Target, the urease accessory protein UreE from Gammaproteobacteria: MIIYTNKISVEESTGLSVYEEVALTFDDRKRGRLKFTTLSGVEAGFQIERGQVLRHGSFLISENGQALKVCAKQEQVSSAYIDNAVLFARACYHLGNRHVPLQIGEGFLRFQEDYVLDDMLHGLGVHVKHELAVFEPENGAYSKGGHSHSHEHGHSHEHSHE

Starting binder, an 80-residue minibinder: QELLSEDEFYTSEELEEFRKKNPGIYEYYRQRFAENPNLSEDEREMAELLELEDRGEFDIDDEEDFFLFYRRVEEREARQ

Computed backbone of the complex, before any changes:
Amino acid sequence: MIIYTNKISVEESTGLSVYEEVALTFDDRKRGRLKFTTLSGVEAGFQIERGQVLRHGSFLISENGQALKVCAKQEQVSSAYIDNAVLFARACYHLGNRHVPLQIGEGFLRFQEDYVLDDMLHGLGVHVKHELAVFEPENGAYSKGGHSHSHEHGHSHEHSHE
Amino acid sequence: QELLSEDEFYTSEELEEFRKKNPGIYEYYRQRFAENPNLSEDEREMAELLELEDRGEFDIDDEEDFFLFYRRVEEREARQ
Repeated sequence: MIIYTNKISVEESTGLSVYEEVALTFDDRKRGRLKFTTLSGVEAGFQIERGQVLRHGSFLISENGQALKVCAKQEQVSSAYIDNAVLFARACYHLGNRHVPLQIGEGFLRFQEDYVLDDMLHGLGVHVKHELAVFEPENGAYSKGGHSHSHEHGHSHEHSHE
Repeated sequence: QELLSEDEFYTSEELEEFRKKNPGIYEYYRQRFAENPNLSEDEREMAELLELEDRGEFDIDDEEDFFLFYRRVEEREARQ
């Protein structure tokens, strides 16, 4: 089984021959390690430094120099299609306060299906559609290459309770 | 980071099946080790894996790392 270990930049990927391709959900694209089947039906794995997200069109390199292209797979999401600019901003504000991965597109918002979030948006007068779509949420404002803030350290293991 | 052997990789389906079969098992072991100062050799190894989380070498909230952790627990229990 080929194991892909190194993420390369867009510039380094220019002119690369694609050896294999894989389609992965967002949850899989944020893992440090995964076994998967390529689009050609070949079993493979990746192991990369933790805390990275593989974006659609990311490339990984094996020890032998083989290039894997990572594509975003369609997955179950909640989408809100909003034409009113103030309502759109209000929805972004309230979703942002929940600290969930959020995709912000032109005229739409997208997040992983969550009935609590759906109900909150319904309370704002926003209609939510459940659909299969590609999910590429926003990077955090303090992603890799930026400055860390105290909130990075401030999270205890509170995911079970606040 | 060193490459793991092929048997230390899991698919998304395997990770999801594991989660469904073992709800809350990580929280159980963390609490057990926090409450028990006299750990056996097997329990001490498991506690060391939990402590590596703070160093970024092992992330117990990562399902693959948790699966490796729990697989090691099962292997040690089977020997006893």

The site on UreE combined a strand surface (Ile3, Thr5, Arg33 to Lys35 and Gly45 to Gln47, beside Met1) with a helical stretch bearing Asp27, Asp28 and Lys30 and loops bearing Arg31 and Arg50. Target Glu63 and the histidine-rich tail also contributed. All structures and effects on binding described here were computed, and none was measured. Each mutant was made from the best design so far, called the baseline, and all mutations were in the binder.

The first mutant changed phenylalanine 9 to asparagine and threonine 11 to proline. In the binder's N-terminal loop, Phe9 had rested against target Met1, Ile3, Arg33, Lys35 and Gln47, and Thr11 against Lys35. The mutant was predicted to bind more weakly than the baseline. It could not be placed reliably on the target. Asparagine offers little nonpolar surface and proline restricts the backbone, so either may have unsettled the loop.

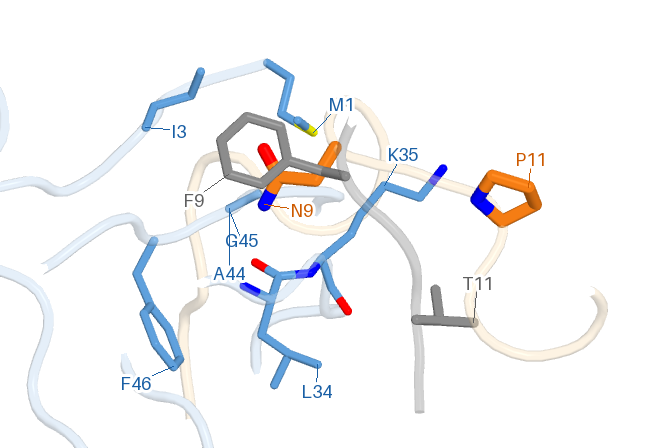
Phenylalanine 9 to asparagine and threonine 11 to proline, overlaid on the baseline pose near target Met1, Ile3 and Lys35, with old side chains gray, new ones orange and target residues blue. Throughout, dashed lines are the polar contacts of just the one model drawn; the discussion ignores those that don't recur across predictions.

In helix 4, glutamate 63 was changed to threonine and glutamate 64 to arginine. Binder Glu63 had formed a salt bridge with target Arg31, while Glu64 had packed against and hydrogen-bonded to Arg33. The pair appeared detrimental to predicted binding, and the bound arrangement became uncertain. Removing acids and adding a positive charge probably suited this arginine-rich patch poorly.

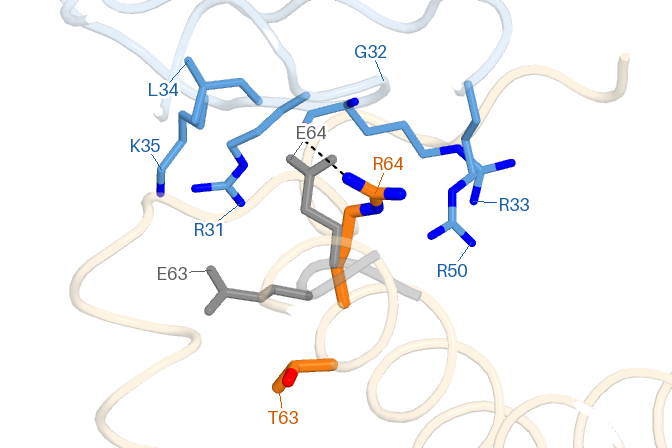
Glutamate 63 to threonine and glutamate 64 to arginine, near target Arg31, Arg33 and Arg50.

Leucine 4 to phenylalanine was combined with aspartate 62 to asparagine. Leu4, in the loop, had lain against target Arg33 and made a backbone hydrogen bond to Gln47; Asp62, in helix 4, had paired with Arg50. The modelled binder likely ranked below the baseline, and no dependable pose emerged. Neutral asparagine cannot form a salt bridge, though the bulkier ring at position 4 could also have been responsible.

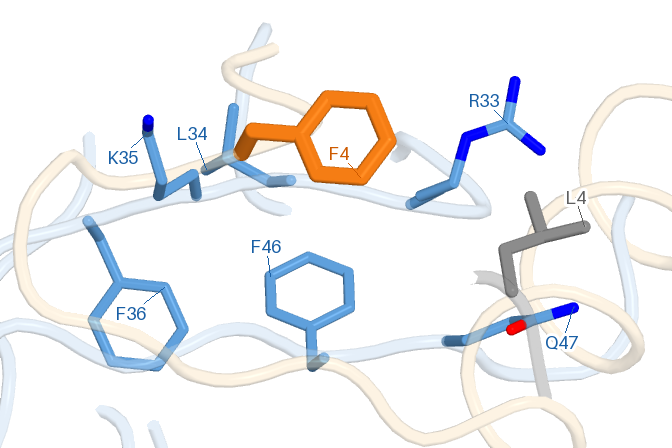
Leucine 4 to phenylalanine, overlaid on the baseline pose beside target Arg33, Phe46 and Gln47.

The next mutant carried leucine 4 to glutamine and leucine 15 to glutamate. These leucines had packed against target Arg33 and, from helix 1, Arg31, respectively. Weaker binding than the baseline was expected, with no trustworthy placement. Arginine has a nonpolar stem as well as a charged tip, and polar replacements may have covered those stems less well.

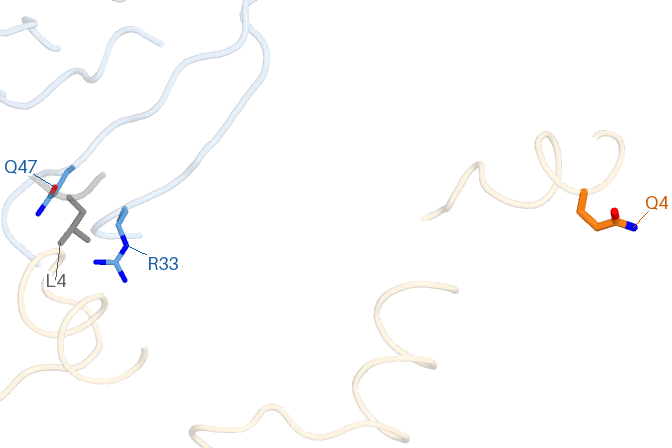
Leucine 4 to glutamine, overlaid on the baseline pose beside target Arg33 and Gln47.

Tyrosine 10 to aspartate was paired with serine 12 to glycine. Tyr10 had made a backbone-to-backbone hydrogen bond with target Lys35, and Ser12, in helix 1, a hydrogen bond with Asp28. The mutations appeared to harm computed binding and left the pose unresolved. Glycine lacks a hydroxyl and favors helices poorly, a plausible cost that could not be separated from loss of the tyrosine ring.

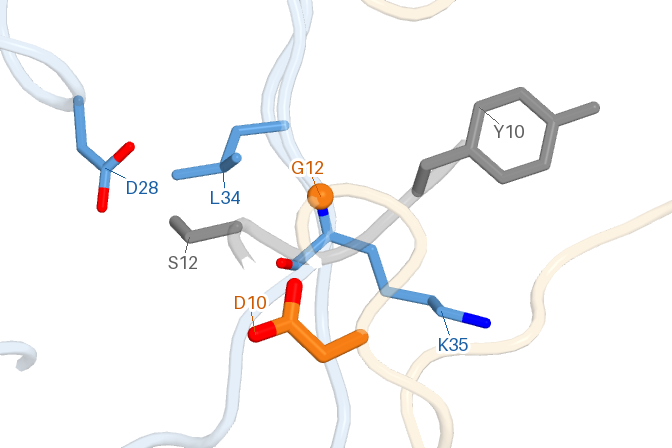
Tyrosine 10 to aspartate and serine 12 to glycine, overlaid on the baseline pose near target Asp28 and Lys35.

Glutamate 2 was then changed to alanine and phenylalanine 9 to glutamine. Glu2 had bonded through its backbone to target Gln47, and Phe9 had covered the surface around Ile3. This binder was predicted to rank below the baseline, and its position was uncertain. Because alanine retains the backbone groups, the polar residue at position 9 seemed the likelier cause.

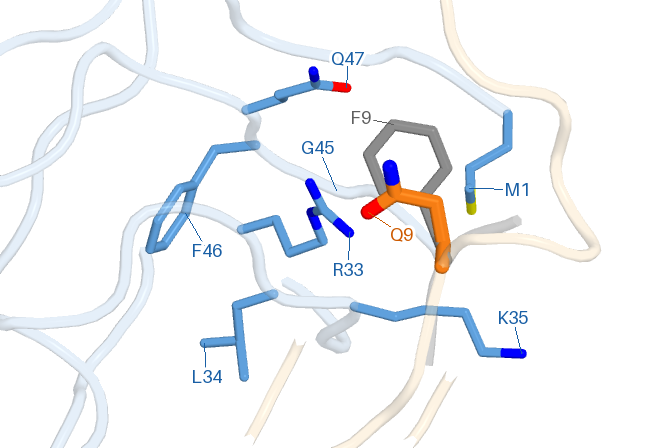
Phenylalanine 9 to glutamine, among target Met1, Arg33, Lys35 and Gln47.

Another mutant joined phenylalanine 9 to leucine with glutamate 41 to proline. Phe9 had occupied the same strand surface, whereas Glu41, in helix 3, had no persistent target contact. The mutant was predicted to bind more strongly than the baseline and replaced it, carrying both mutations forward. The pose shifted, with Leu9 against target Ile3, Arg33 and Lys35 and Pro41 making no steady contact. A compact hydrophobic side chain may have fitted better, although an indirect effect of the proline remained possible.

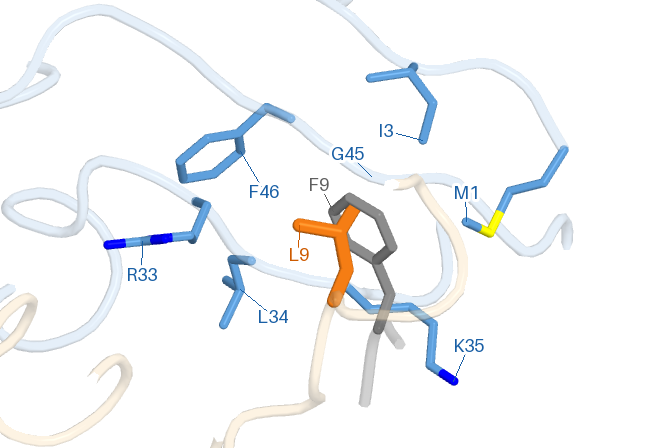
Phenylalanine 9 to leucine, near target Ile3, Arg33 and Lys35.

Tyrosine 10 to arginine was tested with arginine 55 to glutamate. Tyr10 had kept its backbone bond to target Lys35, and Arg55, in helix 3, had no regular partner on UreE. The combination appeared unfavorable for modelled binding. Arg10 preserved the backbone bond and Glu55 gained no contact, but the binder moved and its Asp65 lost a salt bridge with target Arg33. That loss may have contributed to the decline.

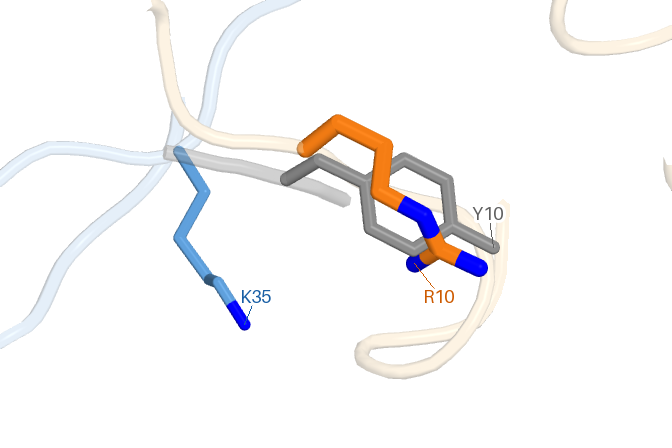
Tyrosine 10 to arginine, beside target Lys35.

Leucine 9 was changed to tryptophan and threonine 11 to glutamate. Leu9 had contacted target Ile3, Arg33 and Lys35, and Thr11 had touched Lys35. The predicted binder fell far below the baseline and had no credible pose. Tryptophan may have been too large for a place that accommodated leucine or phenylalanine, though Glu11 could have shared the blame.

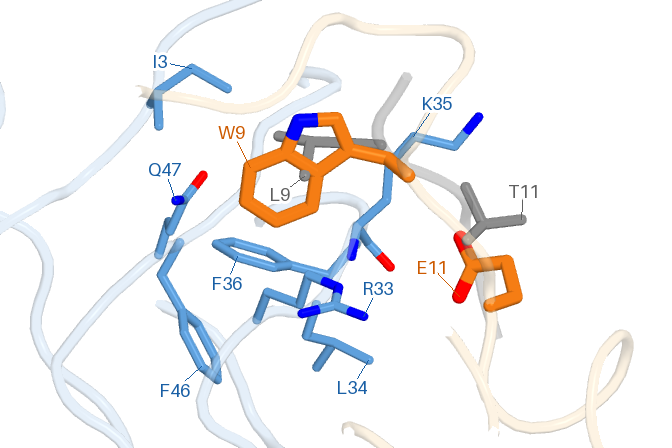
Leucine 9 to tryptophan and threonine 11 to glutamate, near target Ile3, Arg33 and Lys35.

Glutamate 27 to leucine altered a helix 2 residue with no lasting target contact. The mutant was expected to bind more weakly than the baseline and could not be positioned with confidence. The contacts did not explain this result.

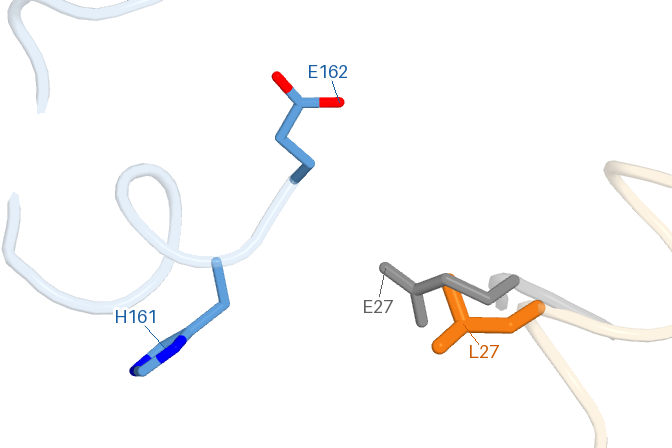
Glutamate 27 to leucine, overlaid on the baseline pose with target His161 and Glu162.

Serine 12 to tyrosine accompanied glutamate 64 to alanine. Ser12 had hydrogen-bonded to target Asp28, and Glu64 now only packed against Arg33. The pair appeared detrimental to predicted binding, and no clear pose was found. Tyrosine may have been too long to reproduce the serine's bond, while alanine would have left little side chain against Arg33.

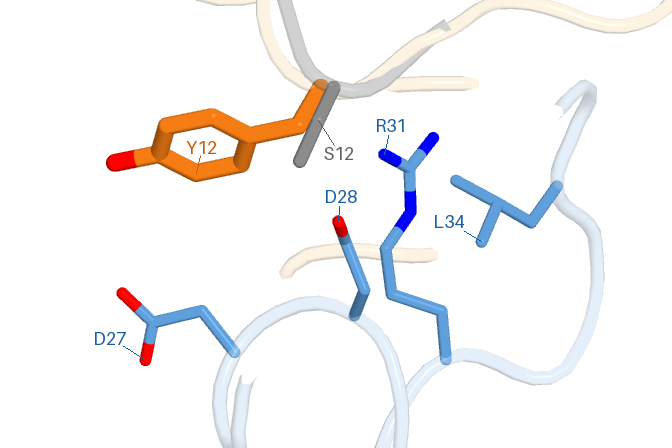
Serine 12 to tyrosine, near target Asp27, Asp28 and Arg31.

Phenylalanine 69 to alanine removed a helix 4 ring that did not consistently touch UreE. The modelled binder ranked far below the baseline, without a reliable placement. The ring might have supported the binder's own fold, but no lost contact accounted for the drop.

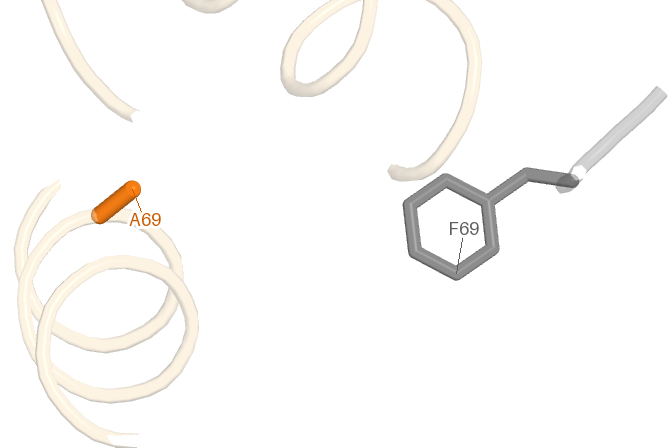
Phenylalanine 69 to alanine, overlaid on the baseline pose, with no target residue close enough to draw.

Glutamate 64 was next changed to tyrosine alone, at the helix 4 position that packed against target Arg33. The mutant was predicted to bind far more strongly and became the baseline. Tyr64 kept that packing, while binder Asp59 gained a salt bridge with target Arg50, Ile60 met target Asp27, and Asp61 gained a backbone hydrogen bond to Arg33. Aromatic rings pair well with arginine, and this one probably helped seat the neighboring segment.

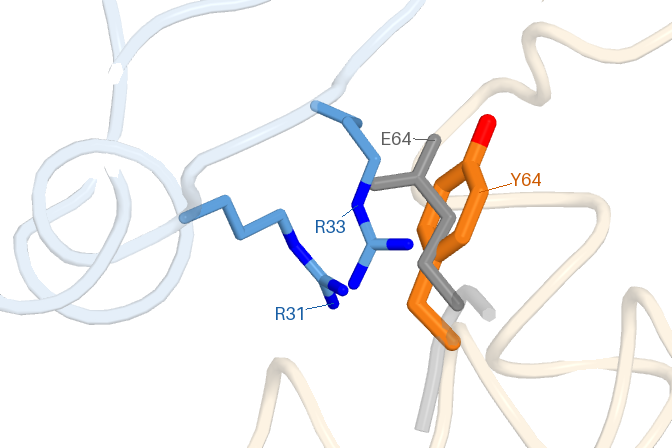
Glutamate 64 to tyrosine, beside target Arg31 and Arg33.

Phenylalanine 69 to alanine was repeated with Tyr64 present; Phe69 still had no steady target contact. The mutation appeared inconsequential for computed binding and was not retained. Ala69 likewise found no partner. The interface around Tyr64 may have been secure enough to tolerate a change that the earlier design could not.

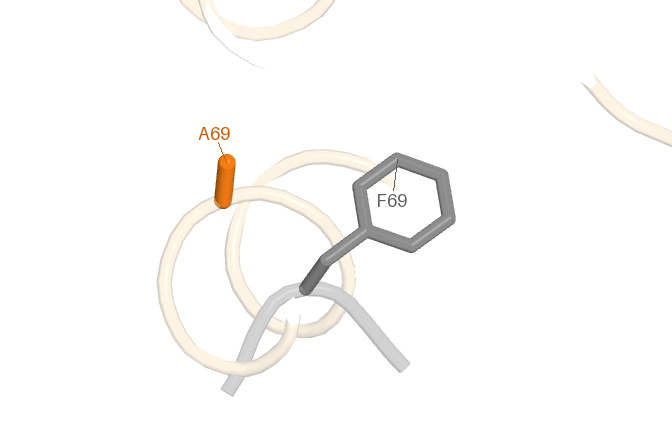
Phenylalanine 69 to alanine, with no target residue within drawing range.

Glutamate 48 to isoleucine was combined with aspartate 61 to glycine. Glu48, in helix 3, had no stable contact. Asp61, in helix 4, had formed salt bridges with target Arg33 and Arg50, packed against Arg31 and Arg50, and hydrogen-bonded to Arg33 and the Gly32 backbone. The binder was predicted to rank far below the baseline, and its pose became indeterminate. Loss of the well-connected carboxylate was the likeliest reason, although it was not tested alone.

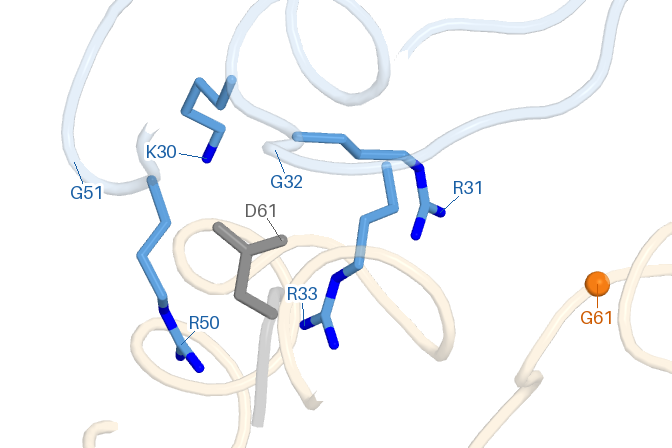
Aspartate 61 to glycine, overlaid on the baseline pose among target Arg31, Gly32, Arg33 and Arg50.

Leucine 3 was changed to arginine and alanine 78 to glutamate. Leu3, in the loop, had leaned on target Gln47, while Ala78, late in helix 4, had no steady contact. Stronger binding was predicted, and both mutations entered the baseline. Arg3 formed a salt bridge with target Glu63, whereas Glu78 engaged nothing consistently. The new charge pair probably helped, though its share was not isolated.

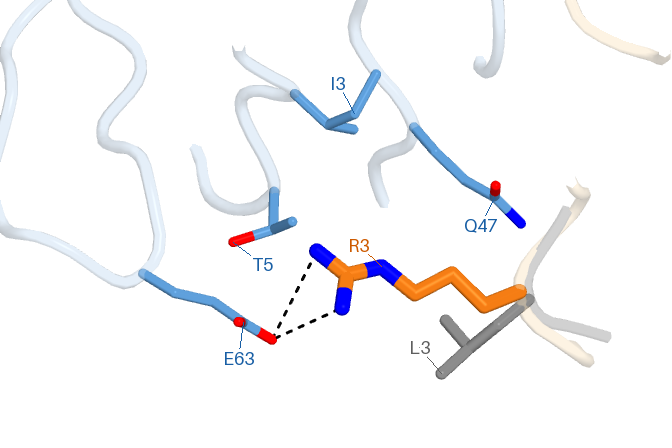
Leucine 3 to arginine, near target Thr5, Gln47 and Glu63.

Arginine 3 to aspartate was paired with isoleucine 60 to aspartate. Arg3 had bridged to target Glu63, and Ile60, in helix 4, had packed against Asp27, Lys30 and Arg31. The mutations appeared detrimental to modelled binding, and the pose shifted. Asp3 only grazed target Gln47; Asp60 still touched Arg31 but lay near the like-charged Asp27. A lost salt bridge and new repulsion plausibly both contributed.

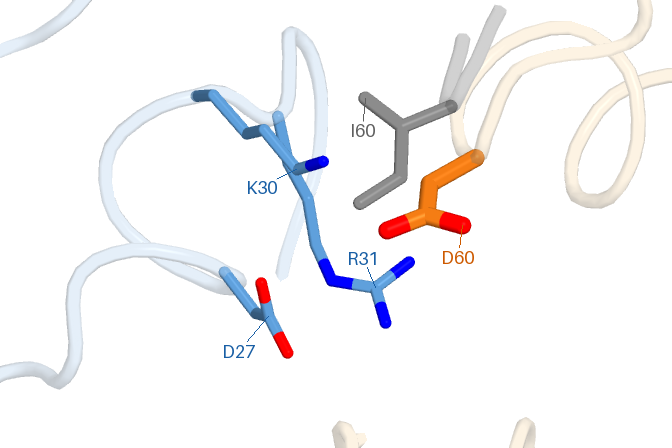
Isoleucine 60 to aspartate, near target Asp27, Lys30 and Arg31.

The best design carried Arg3, Leu9, Pro41, Tyr64 and Glu78, had a confidently modelled interface, and was predicted to bind far better than the starting binder.

Final sequence: QERLSEDELYTSEELEEFRKKNPGIYEYYRQRFAENPNLSPDEREMAELLELEDRGEFDIDDEYDFFLFYRRVEEREERQ

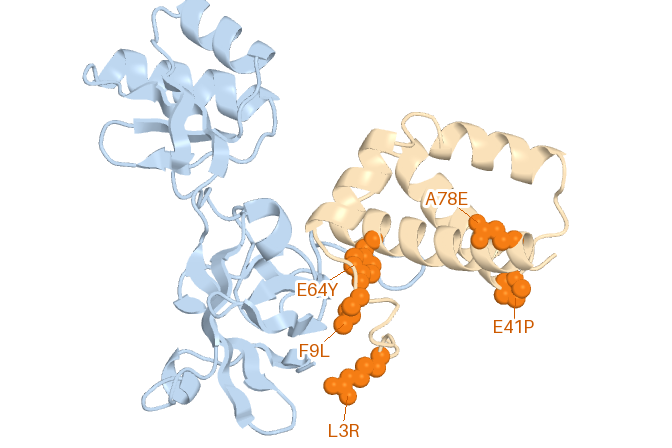
The final complex, with the target pale blue, the binder pale orange and side chains differing from the start as orange spheres.

Overall, the predictions favored acidic binder residues at positions 61, 62 and 65 facing the target's Arg33 and Arg50 patch, and tyrosine at 64 against Arg33, the only gain traced to a single mutation. In the loop, they favored arginine at 3 toward target Glu63, leucine at 4 against Arg33 and Gln47, and a medium-sized hydrophobic residue at 9 over Met1 and Ile3. Backbone bonds from positions 2, 4 and 10 held this loop against Gln47 and Lys35. Nearby, Thr11 covered target Lys35, Ser12 supplied a small hydrogen-bond donor to Asp28, and nonpolar Ile60 packed against Asp27, Lys30 and Arg31.

The predictions disfavored polar or oversized residues at 9, glycine or tyrosine at 12, arginine or alanine at 64, removal of the acids at 61 or 62, and new acids at 3 and 60, near the target's own. These cautions rested on paired mutations, so each remained an inference.